An antibody Fv against an S-layer homology domain, change by change

The target is the S-layer homology domain-containing protein from unclassified Paenibacillus, possibly one domain of it: MNGYIDNTFGPDELVTREQMATMIVRAAQIADSDSTISFSDGAEISSWACSALAAAITNGLVNGYPDGTLKPKGNTTRAEAATLIERTIQLTK
The starting antibody Fv, heavy chain and then light chain, with residues numbered sequentially along each chain: VH: EVKLVESGGGLVKPGGSLKLSCTASGITDDNFLMSWVRQIPEKRLEWVASILVTSRRDYPDSVKGRFTISRDNVRNILYLQMSSLRSEDTALYYCAREVPADYWGQGTLVTVSS VL: DIVMTQAAFSNPVTLGTSASISCRSTKSLNDGFFFPQPYWYLQKPGQSPQLLIYQNSVRFSGVPDRFSSSGSGTDFTLRISRVEAEDVGVYYCAQRELIRQTFGGGTKLEIK

Modelled complex:
Amino acid sequence: MNGYIDNTFGPDELVTREQMATMIVRAAQIADSDSTISFSDGAEISSWACSALAAAITNGLVNGYPDGTLKPKGNTTRAEAATLIERTIQLTK
Amino acid sequence: EVKLVESGGGLVKPGGSLKLSCTASGITDDNFLMSWVRQIPEKRLEWVASILVTSRRDYPDSVKGRFTISRDNVRNILYLQMSSLRSEDTALYYCAREVPADYWGQGTLVTVSS
Amino acid sequence: DIVMTQAAFSNPVTLGTSASISCRSTKSLNDGFFFPQPYWYLQKPGQSPQLLIYQNSVRFSGVPDRFSSSGSGTDFTLRISRVEAEDVGVYYCAQRELIRQTFGGGTKLEIK
Repeated sequence: MNGYIDNTFGPDELVTREQMATMIVRAAQIADSDSTISFSDGAEISSWACSALAAAITNGLVNGYPDGTLKPKGNTTRAEAATLIERTIQLTK
Repeated sequence: EVKLVESGGGLVKPGGSLKLSCTASGITDDNFLMSWVRQIPEKRLEWVASILVTSRRDYPDSVKGRFTISRDNVRNILYLQMSSLRSEDTALYYCAREVPADYWGQGTLVTVSS
Repeated sequence: DIVMTQAAFSNPVTLGTSASISCRSTKSLNDGFFFPQPYWYLQKPGQSPQLLIYQNSVRFSGVPDRFSSSGSGTDFTLRISRVEAEDVGVYYCAQRELIRQTFGGGTKLEIK
């Protein structure tokens, strides 16, 4: 279970949406959440990502789609991911 | 059920300081984003500051270094400390929790004038 | 930062007809999971802003179905079918990237 911490990805390699959400929550130092995830594809979320994704949702860092899904295995580019992580790290403490 | 009430606005001279407060009632969870948004009367909305429960926060360049957002998660109070105020900071200041549900206060007016 | 651009005034419309309000962003908003999603607010005179549409196309609770949003990439449109007198106000598009937010300049709905 290493995808979101492993920096072996190249610049154009893909990061899943649940990996990205986990990275952002960790970078922002937000505590994991016990909140229920009620999206129709919630069962597709990896067990290691559930609590971080719930925290991301309640903080508005992650949105669902209008069809009621999260698409947790969907992709974003490493360039987009790096931009968001850098901005998260740079947030004023 | 959630209600946001801003206070602390008033008249202040350029270069002065002012601290705004926003009291939130009906909140039972502190794990959400809070924001300040301002509006010059009958002009555009302008985001001013946002803060996470961990006190991580961000600002537009127009106020960065002069304004500090903070929150008291025990008392459910959001603050905006404003310093080095300028005439262009004159606005109605709204407290908001836009996510997961949309709540705005009625605003508190800040006037920066000689 | 992502700039959201709106015309200050809509094309004037007759009550009961449709209105369209355009918004353009300097960066694509197609993927709303992590990146800014278009929000639409209405501010009626003397009131706080009220959310109409979020996540590109989802109407907020209590918003009539005559309000809809469309668009992708950098171009987005709010449509109001059967415009009513109570729809008068300023319409703002907005986006949020992480915890940073930007608003368009607002479009005032004009009725003939």
Every structure and outcome below was computed; no laboratory affinity measurement supports any of them.

1. The first mutant combined heavy-chain N31L with light-chain F34W, E97D and L98E. In CDR-H1, N31 hydrogen-bonded target T58 through its backbone and also bonded N59. In CDR-L1, F34 lay against R17, M20, A21, V62, T76 and L84. In CDR-L3, E97 formed a salt bridge with R87, while L98 rested on L61, R87 and T88. Predicted affinity fell sharply, so the starting design remained the running best. The model found no reliable placement for the mutant, leaving its new contacts unknown. Bulkier tryptophan may have fitted poorly among F34's many neighbours, but any of the four changes could be responsible.

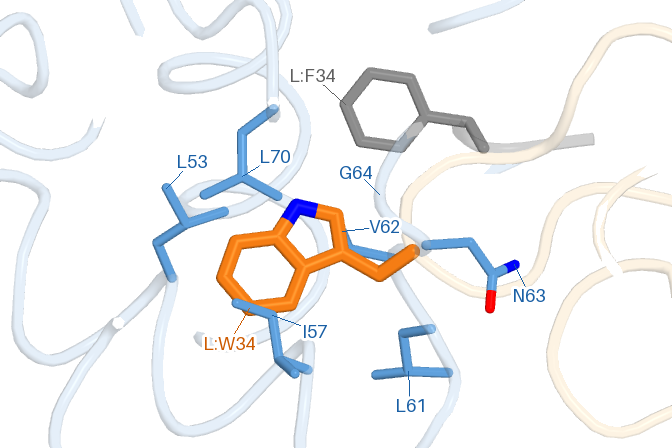
Light-chain F34W, with the old side chain in gray, the new one in orange and target residues including L61, V62 and L70 in blue. These views use one predicted model apiece and draw its polar contacts as dashes; the discussion ignores those that don't recur across predictions.

2. Two CDR-L1 changes came next: light-chain F33W + Q37H. F33 packed on target R17, V62 and L70 and paired backbone to backbone with N63; Q37 had no lasting contact. The predicted effect was negative, and the starting design was kept. W33 now lay against R17 and M20, without the N63 pairing, and H37 still touched nothing steadily. The whole binder shifted, and heavy-chain L52 and T54 both left target I30. A likely reason is that the larger tryptophan could not sit where phenylalanine had.

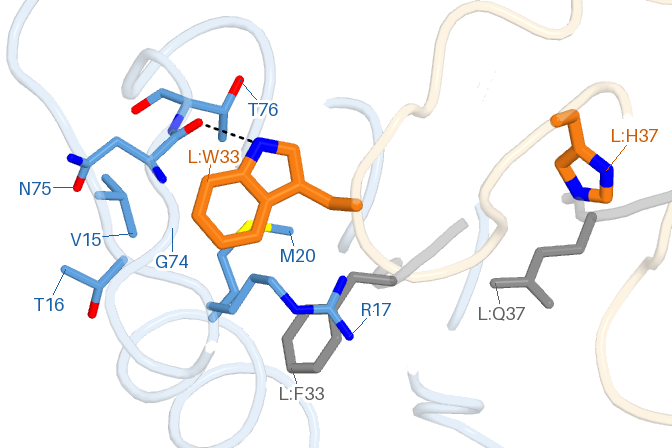
Light-chain F33W and Q37H, near target residues R17, M20 and T76.

3. This mutant carried heavy-chain V53L, in CDR-H2, and E98G, in CDR-H3. V53 only grazed target N59, and E98 made no steady contact. The modelled interface improved, so both changes were carried forward into a new running best. L53 still only grazed N59 and G98 touched nothing. The differences lay in the light chain: F33 added a backbone hydrogen bond to N63, Q55 bonded N63, and R96 packed on L61. Heavy-chain R57 lost its packing on T92. The direct contacts don't say which change helped.

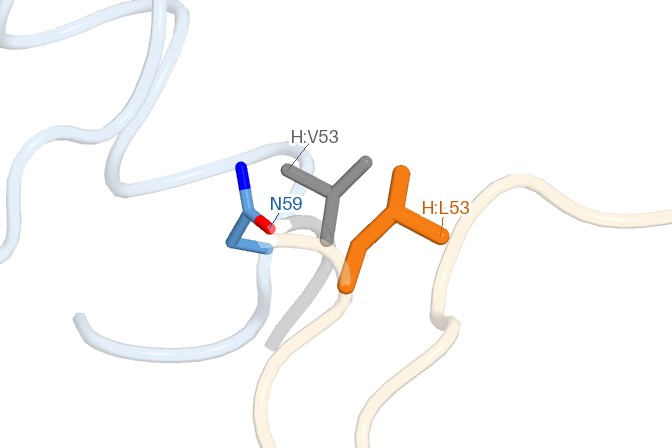
Heavy-chain V53L beside target N59.

4. Heavy-chain L33Q + V99A followed. L33, in CDR-H1, brushed target N59, and V99, in CDR-H3, had no steady contact in the running best. Predicted affinity fell by a large margin, and the mutant was dropped. Q33 brushed T58 and N59, while A99 settled on G60. The pose moved: heavy-chain R56 left L91 for the backbones of A28 and T92, and R57 lost its hydrogen bonds to T92 and K93. Swapping greasy leucine for polar glutamine may have unsettled this region, though V99A came with it.

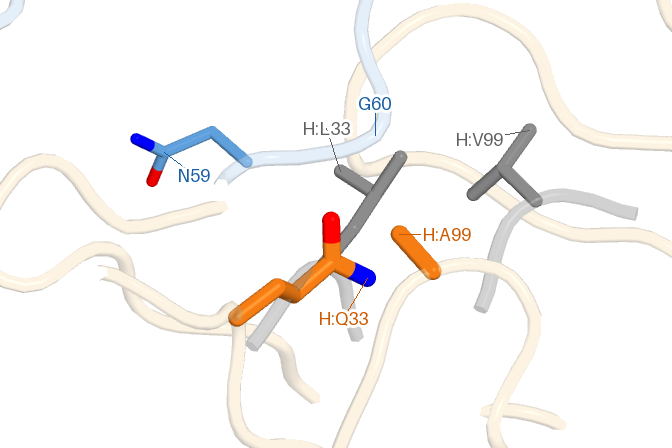
Heavy-chain L33Q and V99A near target N59 and G60.

5. The same CDR-H1 position changed again in heavy-chain L33E + D58E. L33 still brushed target N59, and D58, in CDR-H2, packed on L91. The modelled interface deteriorated badly, and the running best stood. No trustworthy placement emerged, so the fate of either contact is unknown. Putting a charge in place of leucine is a plausible cause; D58E keeps the charge and adds length, but it cannot be cleared.

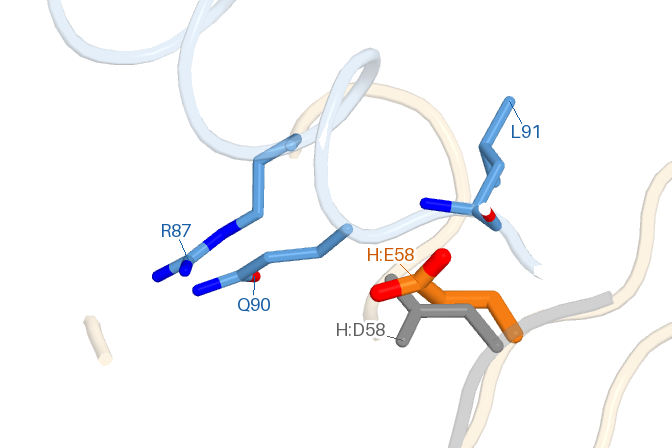
Heavy-chain D58E, laid onto the earlier pose, near target R87, Q90 and L91.

6. Four light-chain changes arrived together: F33Y + F34L in CDR-L1 and E97V + L98G in CDR-L3. F33 packed on target R17, V62, Y65 and L70 and held N63 by backbone hydrogen bonds. F34 filled a space among R17, M20, A21, I24, V62, T76 and L84. E97 packed on T83 and paired with R87, and L98 lay on R87, T88 and L91. The predicted effect was strongly negative, and none was kept. The model could not place this mutant with confidence. Valine cannot form E97's salt bridge and glycine has no side chain to replace L98's packing, so several losses may have added up.

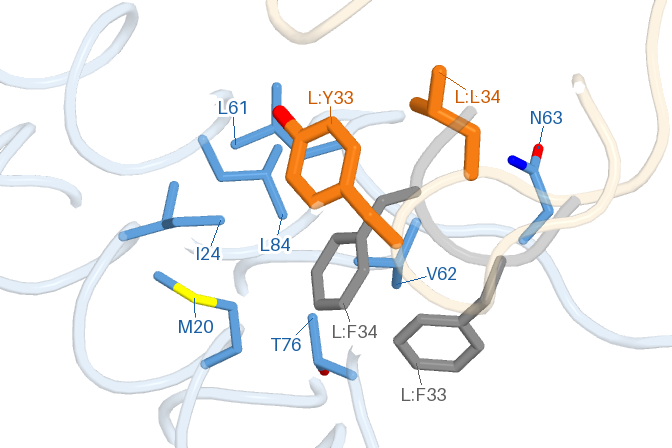
Light-chain F33Y and F34L, laid onto the earlier pose, near target M20, V62, N63 and L84.

7. Light-chain D31V + R100E altered two charged residues. D31, in CDR-L1, formed a salt bridge with target R17 and a hydrogen bond to Y65, despite lying near like-charged E80. R100, in CDR-L3, packed on R87, also of like charge. Predicted affinity dropped steeply, and the running best was unchanged. Again there was no dependable pose to inspect. Uncharged valine cannot keep the R17 salt bridge, which may be part of the reason. Reversing the charge opposite R87 did not rescue the pair.

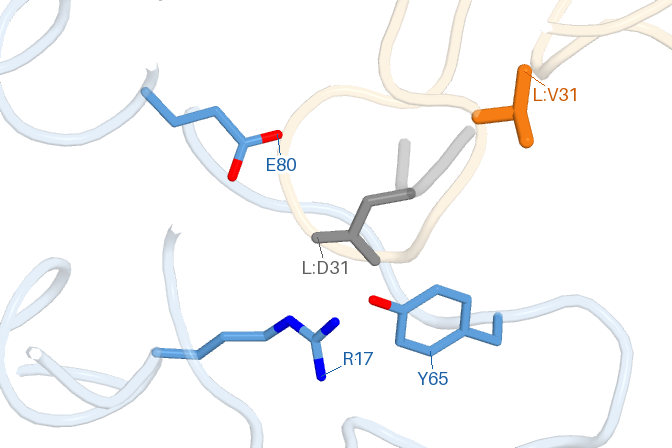
Light-chain D31V, laid onto the earlier pose, near target R17, Y65 and E80.

8. Light-chain I99F + R100M changed neighbours in CDR-L3. I99 packed on target L91, while R100 lay against R87. The modelled interface deteriorated, and both changes were discarded. F99 moved to I30, M100 only skimmed L91, and the binder shifted. Light-chain F35 gained contacts with I24 and L61, but heavy-chain R56 lost Q29 and L91, and R57 lost its backbone pairing with T92. The bulk of phenylalanine may have forced the shift, yet R100M could have contributed.

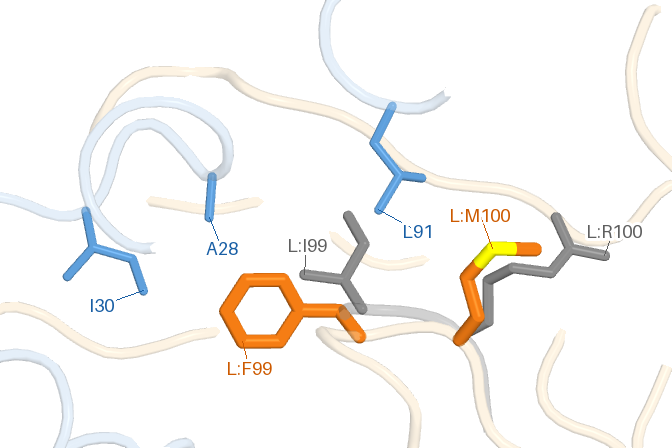
Light-chain I99F and R100M, with the old binder laid onto the new pose, near target A28, I30 and L91.

9. Two lightly engaged CDR-H2 residues changed in heavy-chain S55T + Y59V. S55 skimmed target T92 and K93, and Y59 skimmed T92. The predicted effect was negative, and the running best remained. T55 now skimmed L91 and V59 touched nothing steadily. Farther away, light-chain K27 lost its hydrogen bond to T83 and Q55 its bond to N63, while R96 exchanged packing on L61 for a bond to N63. These scattered trades don't clearly explain the result.

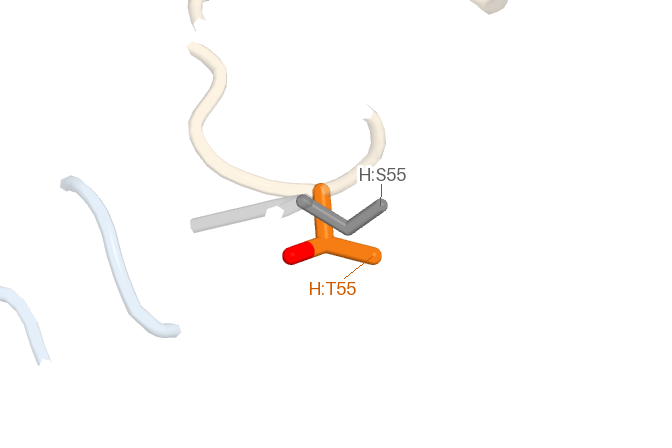
Heavy-chain S55T, with no target residue close enough to be drawn.

10. Heavy-chain L53N + R57Y stayed in CDR-H2. L53 grazed target N59. R57 paired backbone to backbone with T92, and its side chain hydrogen-bonded the backbone of K93. Predicted affinity fell, and neither change was kept. N53 grazed N59 as before, but Y57 merely packed on K93, with both of R57's hydrogen bonds gone. Light-chain D31, G32 and Q55 also lost bonds to Y65 or N63. The lost R57 bonds are a reasonable suspect, though L53N was not tested alone.

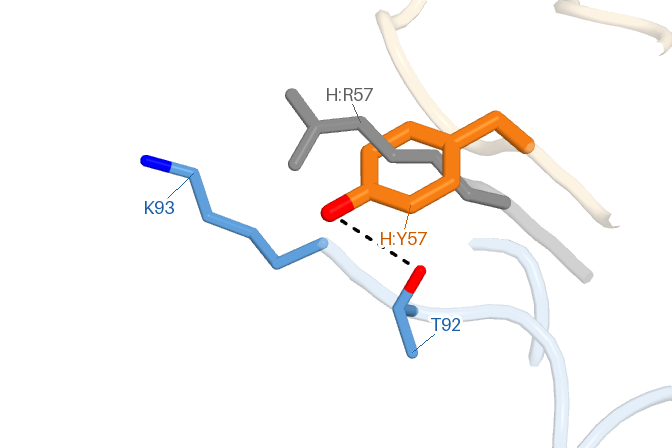
Heavy-chain R57Y near target T92 and K93.

11. Light-chain D31S + R96P returned to D31, which still held target R17 by a salt bridge and Y65 by a hydrogen bond. R96, in CDR-L3, reached the backbones of G60 and L61 with its side chain and packed on L61. The modelled interface deteriorated severely, and the mutant was set aside. Its placement was too uncertain to read. Serine has no charge for R17, and proline's side chain cannot make R96's hydrogen bonds, so either loss, or both, could matter.

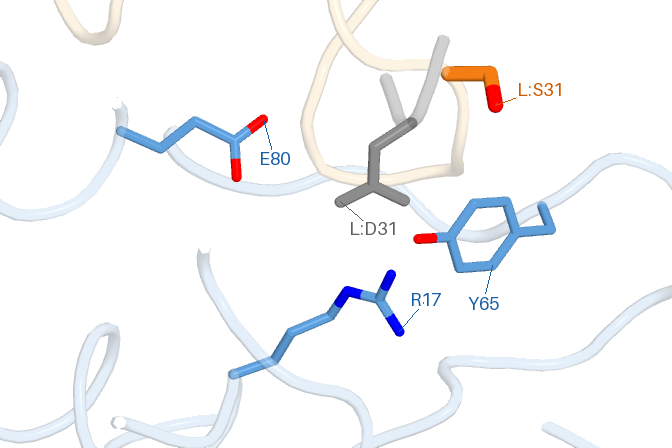
Light-chain D31S, laid onto the earlier pose, near target R17, Y65 and E80.

12. This mutant joined heavy-chain R56N to light-chain L98M. R56, in CDR-H2, hydrogen-bonded target Q29 and packed on Q29, L91 and K93; L98 packed on R87, T88 and L91. Predicted affinity was essentially unchanged, so the running best was retained. N56 bonded the backbone of A28, and M98 packed on L61, L84 and R87. Methionine, like leucine, is hydrophobic, which may be why position 98 kept a similar role. Elsewhere, gains and losses were mixed.

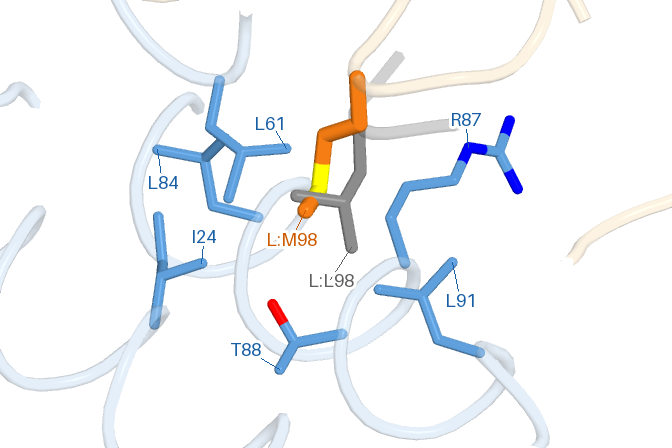
Light-chain L98M near target L61, L84, R87 and L91.

13. Heavy-chain D30S was combined with light-chain R96K, L98F and Q101R. D30, in CDR-H1, grazed target T58. R96 hydrogen-bonded the backbones of G60 and L61, L98 packed on R87, T88 and L91, and Q101 had no steady contact. The predicted effect was negative, and all four changes were dropped. K96 lost its grip on the target, F98 packed on L61, L91 and T92, and S30 and R101 made no steady contact. The pose shifted, costing heavy-chain R57 its bonds to T92 and K93. Keeping a positive charge at 96 was evidently not enough to keep R96's contacts, but the blame cannot be divided.

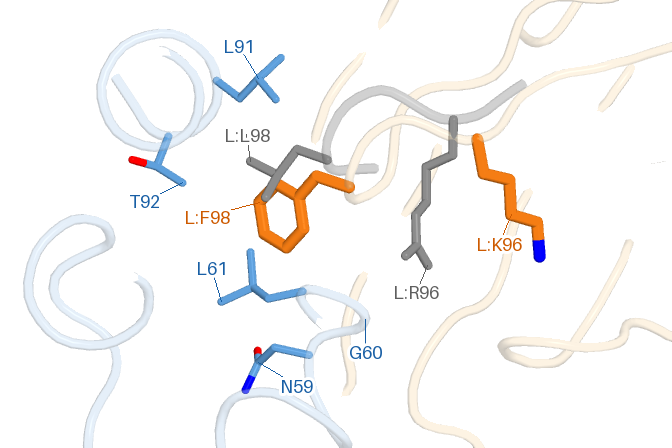
Light-chain R96K and L98F, with the old binder laid onto the new pose, near target G60, L61 and L91.

14. Heavy-chain L52S + R57H again concerned CDR-H2. L52 packed on target I30; R57 held the backbones of T92 and K93. The modelled interface deteriorated, leaving the running best in place. S52 packed on N59 instead of I30, and H57 had no steady contact. The pose shifted, and heavy-chain R56 and D58 both came away from L91. Small, polar serine is a poorer partner for greasy I30 than leucine, but the loss of R57 is an equally good candidate.

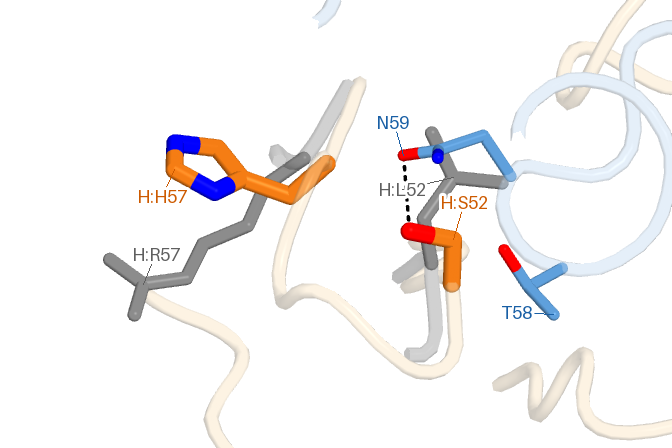
Heavy-chain L52S and R57H, with the old binder laid onto the new pose, near target T58 and N59.

15. Four changes were made at once: heavy-chain L52I + V99A and light-chain F35S + E97D. L52 packed on target I30, and V99 had no steady contact. F35, in CDR-L1, packed on E80, T83 and L84; E97 packed on T83 and paired with R87. Predicted affinity rose, and all four were carried into a new running best. I52 packed on both I30 and N59, and A99 lightly touched I57 through G60. S35 gained a backbone hydrogen bond to N63, while D97 kept the R87 salt bridge. The pose shifted so that heavy-chain D29 bonded S33 and N31's side chain reached the backbones of A31 and D32. These new CDR-H1 bonds may have helped, but no single change can claim the gain.

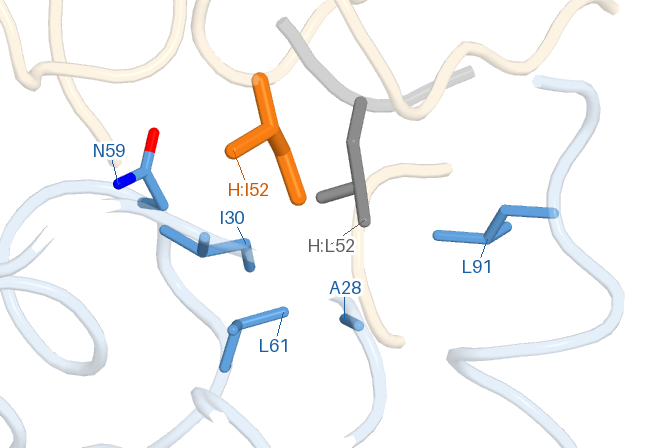
Heavy-chain L52I near target I30, N59 and L91.

16. Heavy-chain L33Q + R56Y was tried on this new background. L33 now paired backbone to backbone with target T58, made another backbone hydrogen bond to N59 and packed on N59. R56 packed on A28, I89, L91 and K93, and its side chain bonded the backbones of I89 and L91. The predicted effect was strongly negative, and neither change was kept. Q33 retained only the backbone bond to N59. Y56 packed on A28, I30, L91 and T92 but made no hydrogen bonds. Polar glutamine again replaced a greasy side chain, and R56's bonds vanished too; either may account for the fall.

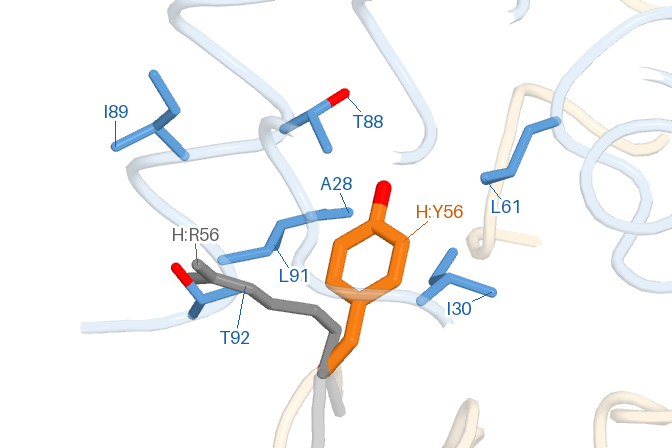
Heavy-chain R56Y near target A28, I30, I89 and L91.

17. The light chain then took G32D + F33Y + S35T in CDR-L1 and S57W in CDR-L2. G32 skimmed target N63 and Y65. F33 packed on R17, V62, N63 and Y65 and held N63 by backbone bonds, S35 bonded N63 through its backbone, and S57 skimmed P66. The modelled interface deteriorated greatly, and the running best held. W57 gained packing on Y65 and P66, but Y33 only skimmed R17 and N63, D32 skimmed R17, and T35 lost its hydrogen bond. Tyrosine's added polar hydroxyl may not suit F33's place, although its neighbours changed as well.

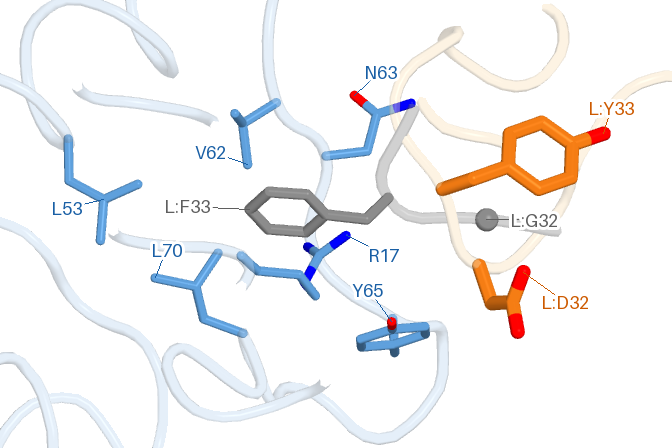
Light-chain G32D and F33Y near target R17, V62, N63 and Y65.

18. Heavy-chain L33Q + R57A was joined by light-chain D97E + Q101R. L33 held target T58 and N59 as described above, R57 paired with the backbone of T92, D97 formed a salt bridge with R87, and Q101 touched nothing steadily. Predicted affinity fell heavily, and the mutant was rejected. Q33's side chain bonded the backbone of N59, but the T58 pairing was gone. A57 only skimmed L91 and T92. E97 preserved its salt bridge, and R101 remained idle. The losses at 33 and 57 are therefore the likelier causes, and they cannot be separated.

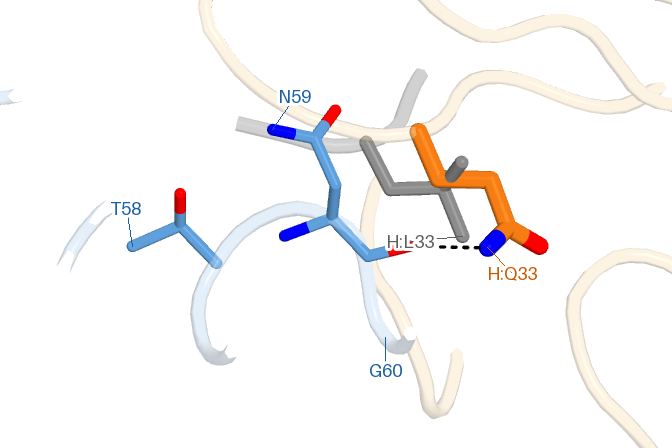
Heavy-chain L33Q near target T58, N59 and G60.

The overall best is the mutant from paragraph 15. It differs from the start by heavy-chain L52I, V53L, E98G and V99A and light-chain F35S and E97D, and its predicted affinity is far better than that of the start: VH: EVKLVESGGGLVKPGGSLKLSCTASGITDDNFLMSWVRQIPEKRLEWVASIILTSRRDYPDSVKGRFTISRDNVRNILYLQMSSLRSEDTALYYCARGAPADYWGQGTLVTVSS VL: DIVMTQAAFSNPVTLGTSASISCRSTKSLNDGFFSPQPYWYLQKPGQSPQLLIYQNSVRFSGVPDRFSSSGSGTDFTLRISRVEAEDVGVYYCAQRDLIRQTFGGGTKLEIK

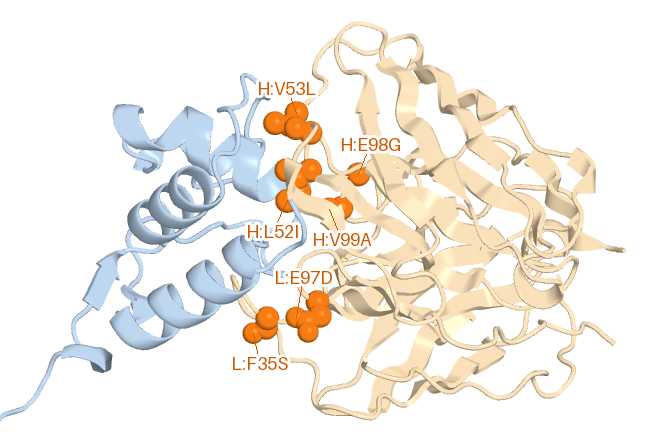
The whole final complex, with the target in pale blue, the binder in pale orange and the side chains that differ from the start as orange spheres.

What this target wants from a binder, as far as the predictions go, is a greasy core framed by well-placed hydrogen bonds and charges. In the heavy chain, they favor leucine at 33, beside target T58 and N59: every mutant with glutamine or glutamate there did far worse, though always with other changes present. Position 52 should be hydrophobic to meet I30 and N59. At 57, arginine looks worth keeping for its hold on T92, since tyrosine, histidine and alanine all appeared in losing mutants. Position 56 is less clear, because asparagine was tolerated alongside L98M while tyrosine appeared only in a poor pair. N31 is best left polar, as its side chain reaches the backbones of A31 and D32.

In the light chain, the predictions favor phenylalanine at 33 and 34, against the surface that includes R17, M20, V62 and L84. Larger, smaller or more polar replacements appeared only in losing mutants. Position 97 wants an acid to pair with R87; aspartate and glutamate both made that salt bridge. Position 98 favors a hydrophobic side chain of moderate size, with leucine and methionine faring about alike, and isoleucine at 99 suits L91. R96 should stay for its bonds around G60, and D31 is a cautious keep: its replacements fared badly, yet its salt bridge with R17 is absent from the final model.

The main things to avoid are polar or charged groups at heavy-chain 33, extra bulk at light-chain 33 and 34, and changes that cost arginine its bonds at heavy-chain 57 or light-chain 96. Since every mutant carried more than one change, these remain leanings, and single-change tests would be needed to firm them up.